# Designing a nanobody against a DUF1570 domain-containing protein

This site on a DUF1570 domain-containing protein from Chloroflexota sets a strongly acidic helix beside a patch of nonpolar side chains. A binder has to cover the oily surface while accommodating carboxylates that are costly to strip of water.

The target sequence, which may be one domain of the protein: MRVLGRELADPFTEFWDEFSPDLTVTESDIENGLSTVFGDQGADATAPYEPRWMSLPDDDLAHHVAHELTHQVMVSRKYPKTMRGVGYPPNSAEARVGEDLEEMVLHPSLEVILEPFGFSHEFILNRMAEGARGGMSSAPVPDYGTPWHFTWAIRHCLLRMELPRHLWTPIETIYTERAPEAAALGRELLDIMLEVGWGGREQALEAMTRTRDCLSLDVQDKVLVLDTDTGRIL

The starting nanobody: DVQLVESGGGLVQPGGSLRLSCAASESISKRKVMAWYRQGPGEQRELVAVILRRGRTRYADSVKGRFTISRDNAKNMVYLLMSNLRPEDTAVYYCNRPFTDPWGQGTQVTVSS

The two are predicted to dock like this:
Amino acid sequence: MRVLGRELADPFTEFWDEFSPDLTVTESDIENGLSTVFGDQGADATAPYEPRWMSLPDDDLAHHVAHELTHQVMVSRKYPKTMRGVGYPPNSAEARVGEDLEEMVLHPSLEVILEPFGFSHEFILNRMAEGARGGMSSAPVPDYGTPWHFTWAIRHCLLRMELPRHLWTPIETIYTERAPEAAALGRELLDIMLEVGWGGREQALEAMTRTRDCLSLDVQDKVLVLDTDTGRIL
Amino acid sequence: DVQLVESGGGLVQPGGSLRLSCAASESISKRKVMAWYRQGPGEQRELVAVILRRGRTRYADSVKGRFTISRDNAKNMVYLLMSNLRPEDTAVYYCNRPFTDPWGQGTQVTVSS
């Protein structure tokens, strides 16, 4: 199947054959690199995404596209979402905390969906680890209770779930030295994720609500949780 | 939509064999990835074996060479042949389309001397 003018083979074609009936995107949308497939910016995207994706090895491009399409599969399967609370603009730090929480909660279920196909993910894991280590070494430590402090805690939980031990250990060391309170909160989030588990929409709904509450993001409706199956806001 | 019912579990000695069966409530021949999962006490559910729509199979490293997934589309059946069973294979085994909610009740496999 063609993606950005490149012929991608299995496991991508097996993934597409399984899920294309459940998706609204077409083969033409994928070939043309529409933003809904590649996570591109809206009308104001300034960096062309095409040079970035064109430089990836075929296996890494295949994994990336399958990952993005799996988010759409999860929407079609009624997985929950976070919503921005009232009084916060779309590009605020508060709005970003909700998006980061959603990604943390949904990501292990997304990996369950991808696992049967056997995509290579070493490239993505190394990029995540490199980006996290570099960013944390150079960025100011966020003050406790700020939106950026919560983002660091959420990222601690996500990276701990995703990274193999040899990639995680250097990151854990940085957290211990620079942001021990964010790390402690990240471990509380991880305890909730492990207790609830993942792989189903009901587990994702419970985990999203409980991790949101653990961060006190329910207070003043900073982050809302939408049950997409019922339309209820929790 | 598809109901999946697991059977064939039981108590077996180490080194023994079992065949698990998964009955589907509708045709599984079209566009369906089928998989076996297992969940041990206090553990997360893990993928054990998968059969992809074109017949490619994949296995967890812990079972590779000992377990075989197969299907019979005419009978709407998926099988897991388990051989050379070990105590660490003790778990509830589930058959599912990956990503299907809800899961079946599963079938208990216990490997004990």

All structures and outcomes here are computed rather than measured, with effects on binding estimated from modelled interfaces. Residues are numbered sequentially along each chain, not by an antibody scheme. Each step modifies the working design, the best so far, and is compared with it. Substitutions are always in the nanobody.

1. Arg58→Tyr + Asp101→Tyr. Arg58, in CDR2, hydrogen-bonds to the backbone of target Glu115 and Pro116 and lies against Pro116, Phe117 and Gly118. Asp101, in CDR3, only grazes target Gly200 and Arg201. The pair ranks far lower and is dropped. The complex cannot be modelled reliably, so the new contacts are unknown. Losing the arginine's backbone hydrogen bonds is a plausible cost, though neither substitution is tested alone.

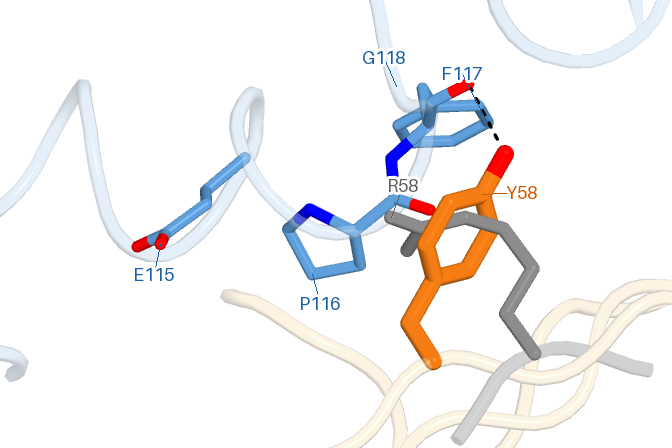
Arg58→Tyr, with the old side chain in gray, the new one in orange, and target Glu115, Pro116, Phe117 and Gly118 in blue. Throughout, dashed lines are the polar contacts of just the one model drawn; the discussion ignores those that don't recur across predictions.

2. Arg54→His + Arg56→Val. Both CDR2 arginines face the target's acidic helix: Arg54 forms salt bridges with Asp10 and Asp17, while Arg56 pairs with Glu14 and hydrogen-bonds to the Phe117 backbone. The change is predicted to diminish binding greatly, and the starting design stays. No dependable binding geometry emerges, but valine is uncharged and histidine mostly so, which probably leaves those carboxylates without partners.

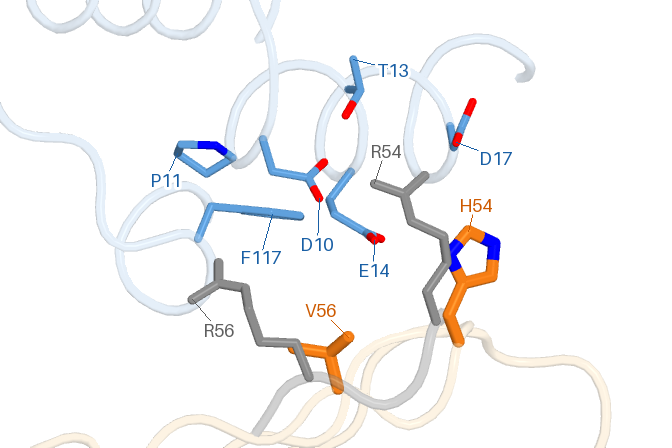
Arg54→His + Arg56→Val beside target Asp10, Glu14, Asp17 and Phe117.

3. Leu52→Phe. This CDR2 leucine rests on target Glu14 and Phe117. The variant ranks higher and becomes the working design. Phe52 touches the same residues, while nanobody Phe99 loses contact with target Pro116. A broad, flat ring may fit better against the target's Phe117 and the aliphatic stem of Glu14.

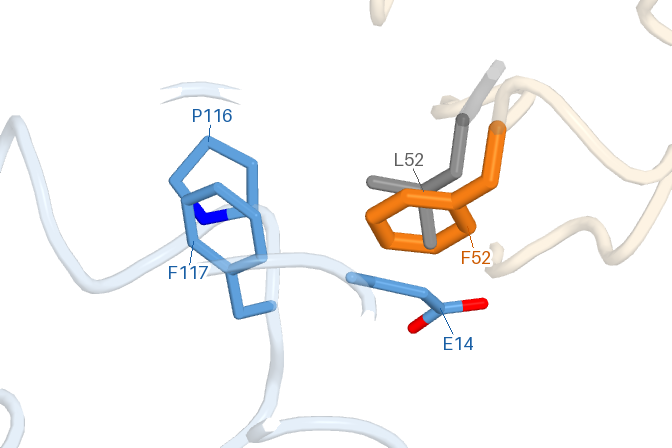
Leu52→Phe with target Glu14, Pro116 and Phe117.

4. Phe52→Gly. The ring being replaced sits against target Glu14 and Phe117. The substitution is predicted to be strongly deleterious, so Phe52 is kept. Glycine hardly reaches Glu14, and a contact gained between framework Gln44 and target Trp198 does not compensate. Removing the side chain likely leaves a gap and may loosen the loop.

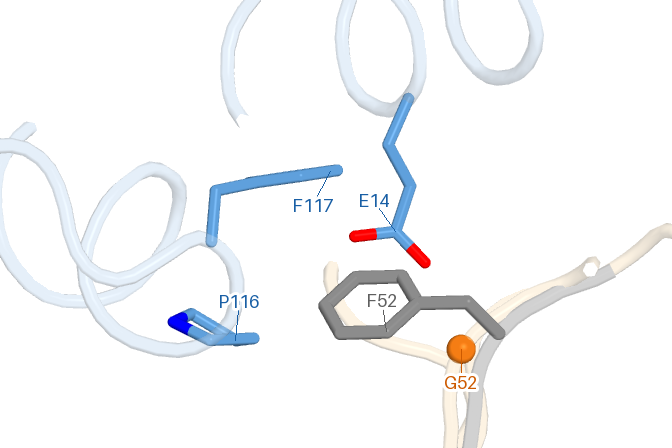
Phe52→Gly with target Glu14, Pro116 and Phe117.

5. Arg56→Lys. In the working design, Arg56 both lies against target Glu14 and forms a salt bridge with it. Lysine ranks worse and is not adopted. It pairs with target Asp10 instead. Since the charge is conserved, the likely difference is the reach and flat guanidinium group with which arginine engages Glu14.

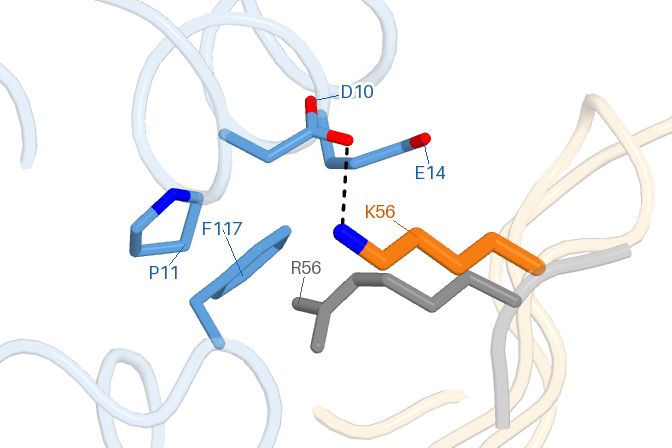
Arg56→Lys near target Asp10, Pro11, Glu14 and Phe117.

6. Phe99→Ala. In CDR3, Phe99 contacts target Glu18, Phe19, Ile113 and Phe117, and its backbone hydrogen-bonds to Arg77. The substitution is predicted to boost binding and is carried forward. Ala99 touches only Phe19. Elsewhere, nanobody Lys32 gains a salt bridge to target Asp17 as Arg54 loses its own, and nanobody Leu47 and Pro98 pick up target Pro116 and Phe117, respectively. The local contacts do not explain the gain; perhaps removing this ring lets the surrounding interface settle.

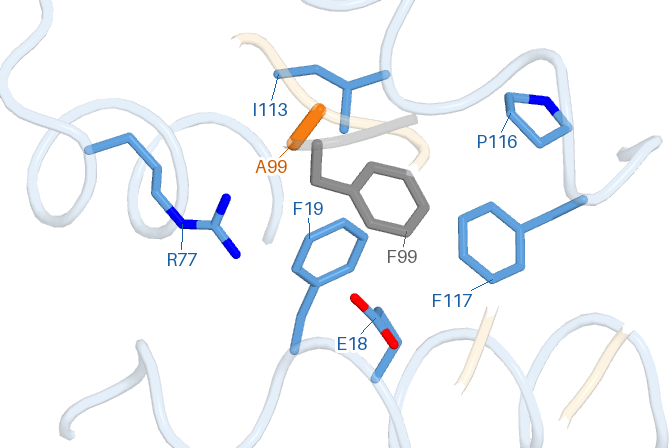
Phe99→Ala among target Glu18, Phe19, Arg77, Ile113, Pro116 and Phe117.

7. Val33→Ala. This CDR1 valine touches target Glu18 and Phe117 and hydrogen-bonds to Glu18 through its backbone. The predicted effect is neutral, and valine stays. Ala33 keeps the hydrogen bond but loses the packing. Nanobody Lys32 trades its contacts with target Asp17 for a bond to the Glu18 backbone, and Ala99 reaches target Val112. The main chain may matter more than the side chain at position 33.

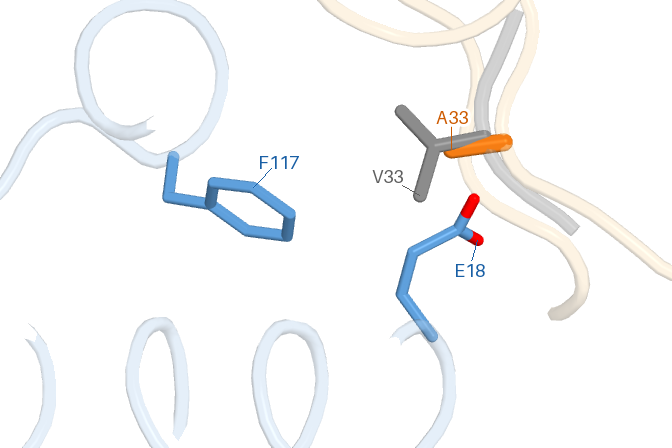
Val33→Ala beside target Glu18 and Phe117.

8. Phe52→Tyr. The phenylalanine lies on target Glu14 and Phe117. With tyrosine the design ranks lower, and Phe52 remains. Tyr52 preserves both contacts and adds a hydrogen bond to the backbone of target Pro116, but nanobody Arg58 comes off Phe117. The new bond may not repay the cost of desolvating a hydroxyl and disturbing a neighbour.

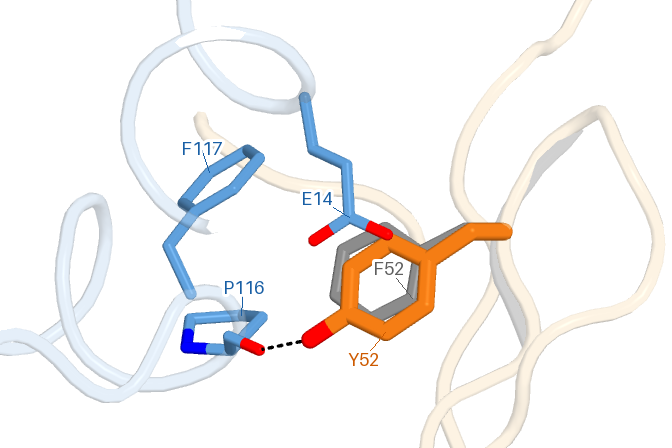
Phe52→Tyr with target Glu14, Pro116 and Phe117.

9. Lys32→Asp + Ala99→Asp. Lys32, in CDR1, lies along target Asp17 and Glu18, bonding to both the carboxylate and the backbone of Asp17. Ala99 touches target Phe19. Together the substitutions are predicted to be deleterious and are set aside. Asp32 makes a backbone hydrogen bond to target Glu18 but sits near Asp17. Asp99 keeps the Phe19 contact and pairs with target Arg77, yet lies close to Glu18 and Asp22. Repulsion at either position probably outweighs the gains, which include salt bridges from nanobody Arg31 to target Glu18 and Asp22.

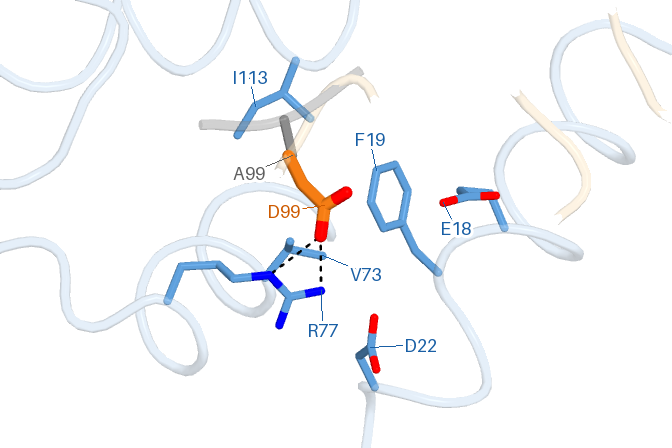
Ala99→Asp near target Glu18, Phe19, Asp22 and Arg77.

10. Pro98→Ile. This CDR3 proline rests on target Pro116 and Phe117. The ranking is essentially unchanged, so the working design keeps proline. Ile98 adds contacts with target Glu18, Phe19 and Ile113, and both its backbone and nanobody Thr100 hydrogen-bond to target Arg77. Nanobody Lys32, however, loses its bonds to target Asp17, which may cancel the benefit.

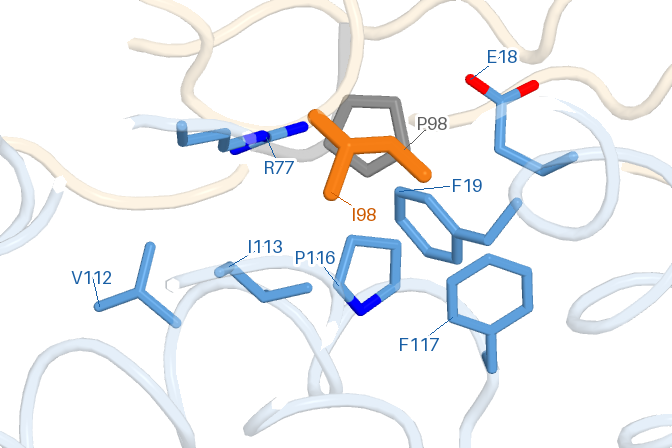
Pro98→Ile among target Glu18, Phe19, Arg77, Ile113, Pro116 and Phe117.

11. Arg56→Thr. The arginine leans on target Glu14 and pairs with its charge. Predicted binding diminishes, and Arg56 is retained. Threonine only brushes Glu14, and nanobody Lys32 loses its salt bridge to target Asp17. A short, neutral side chain seems unable to replace the ion pair.

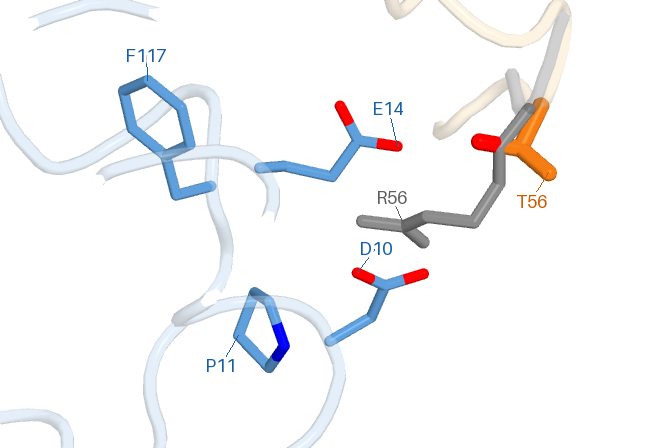
Arg56→Thr near target Asp10, Pro11, Glu14 and Phe117.

12. Arg56→Ser + Pro98→Leu. Arg56 is paired with target Glu14, and Pro98 contacts target Pro116 and Phe117. This combination ranks worse and is discarded. Ser56 hydrogen-bonds to Glu14, Leu98 makes most of the contacts that isoleucine makes in step 10, and nanobody Lys32 leaves target Asp17. Given steps 5 and 11, the missing Glu14 salt bridge is the likelier cause, although leucine is not tested separately.

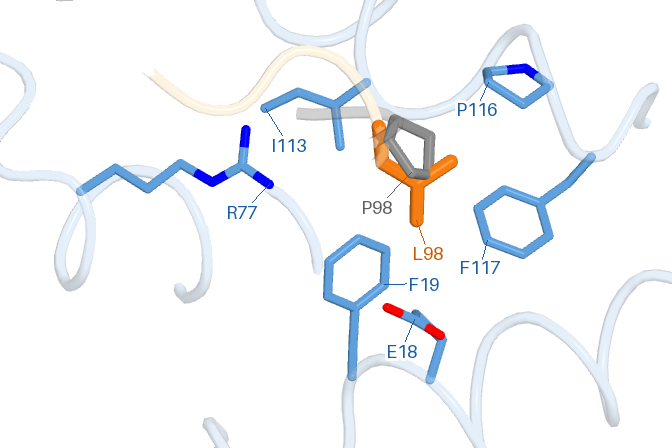
Pro98→Leu among target Glu18, Phe19, Arg77, Ile113, Pro116 and Phe117.

13. Phe52→Tyr + Arg53→Ile. Phe52 covers target Glu14 and Phe117, and its CDR2 neighbour Arg53 forms a salt bridge with target Asp17. The variant ranks lower, leaving the working design as it is. Tyr52 again bonds to the backbone of target Pro116, Ile53 finds no lasting partner, and nanobody Lys32 loses its bonds to Asp17. Tyrosine alone already ranks lower, so any added cost of losing Arg53 is uncertain.

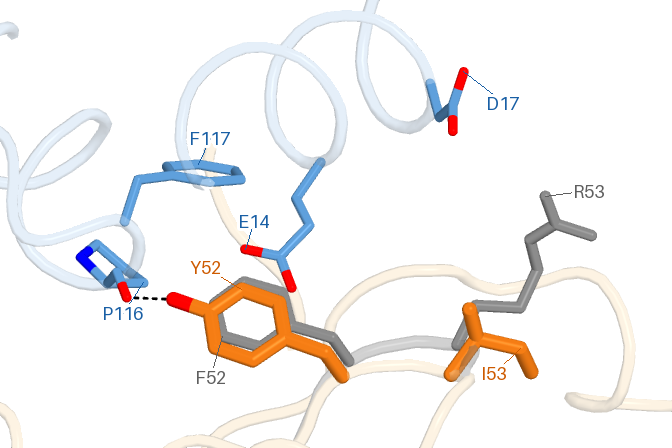
Phe52→Tyr + Arg53→Ile with target Glu14, Asp17, Pro116 and Phe117.

14. Pro98→Ile + Ala99→Tyr. Pro98 sits on target Pro116 and Phe117, and Ala99 on target Phe19. The pair is predicted to be beneficial and is adopted. Ile98 spans target Glu18, Phe19, Ile113, Pro116 and Phe117, while Tyr99 reaches Val112 and Gly199. Both backbones hydrogen-bond to target Arg77, as does nanobody Thr100, and framework Gln44 bonds to the backbone of target Trp198. Nanobody Lys32 gives up its salt bridge to target Asp17, and Val33 its contact with Phe117. Isoleucine appears to take over the patch once covered by Phe99, letting a ring at position 99 use a different surface. Since Ile98 alone is neutral, the gain seems to need tyrosine, but whether tyrosine needs Ile98 is untested.

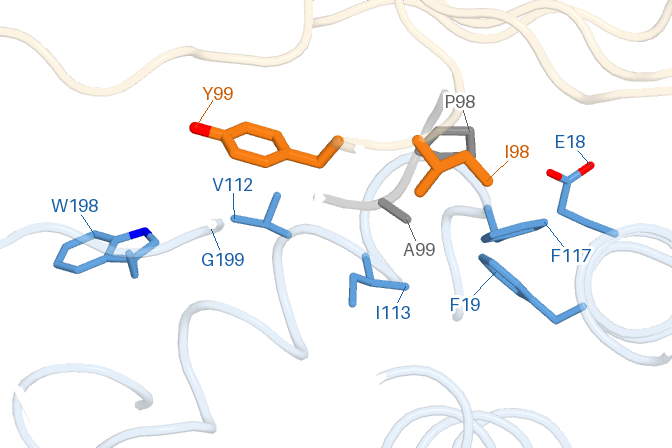
Pro98→Ile + Ala99→Tyr among target Glu18, Phe19, Val112, Ile113, Phe117, Trp198 and Gly199.

The best design overall carries Leu52→Phe + Pro98→Ile + Phe99→Tyr and ranks far higher than the starting nanobody.

Its sequence: DVQLVESGGGLVQPGGSLRLSCAASESISKRKVMAWYRQGPGEQRELVAVIFRRGRTRYADSVKGRFTISRDNAKNMVYLLMSNLRPEDTAVYYCNRIYTDPWGQGTQVTVSS

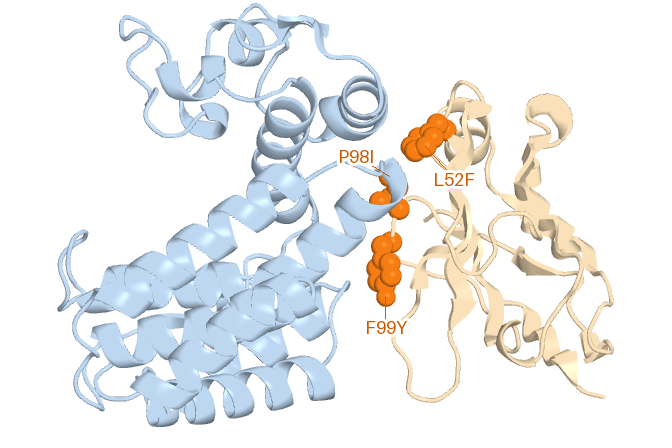
The whole final complex, with the target in pale blue, the nanobody in pale orange, and side chains that differ from the start as orange spheres.

For this target, the predictions favor positive charge along the acidic helix and well-fitted nonpolar side chains beside it. The best-supported charge is nanobody Arg56 opposite target Glu14, where even lysine falls short. Nanobody Arg53 and Arg54 pair with target Asp17, Arg97 pairs with target Glu18 and Asp22, and Arg58 holds the target backbone at Glu115 and Pro116, though none of these is tested alone.

For packing, they favor phenylalanine at nanobody position 52 against target Phe117. In CDR3, they favor isoleucine at 98 over target Phe19 and Ile113 together with tyrosine at 99, with the loop's backbone bonded to target Arg77. Nanobody position 33 tolerates valine or alanine. The predictions argue against glycine or tyrosine at 52, short neutral side chains at 56, and carboxylates placed near the acidic helix.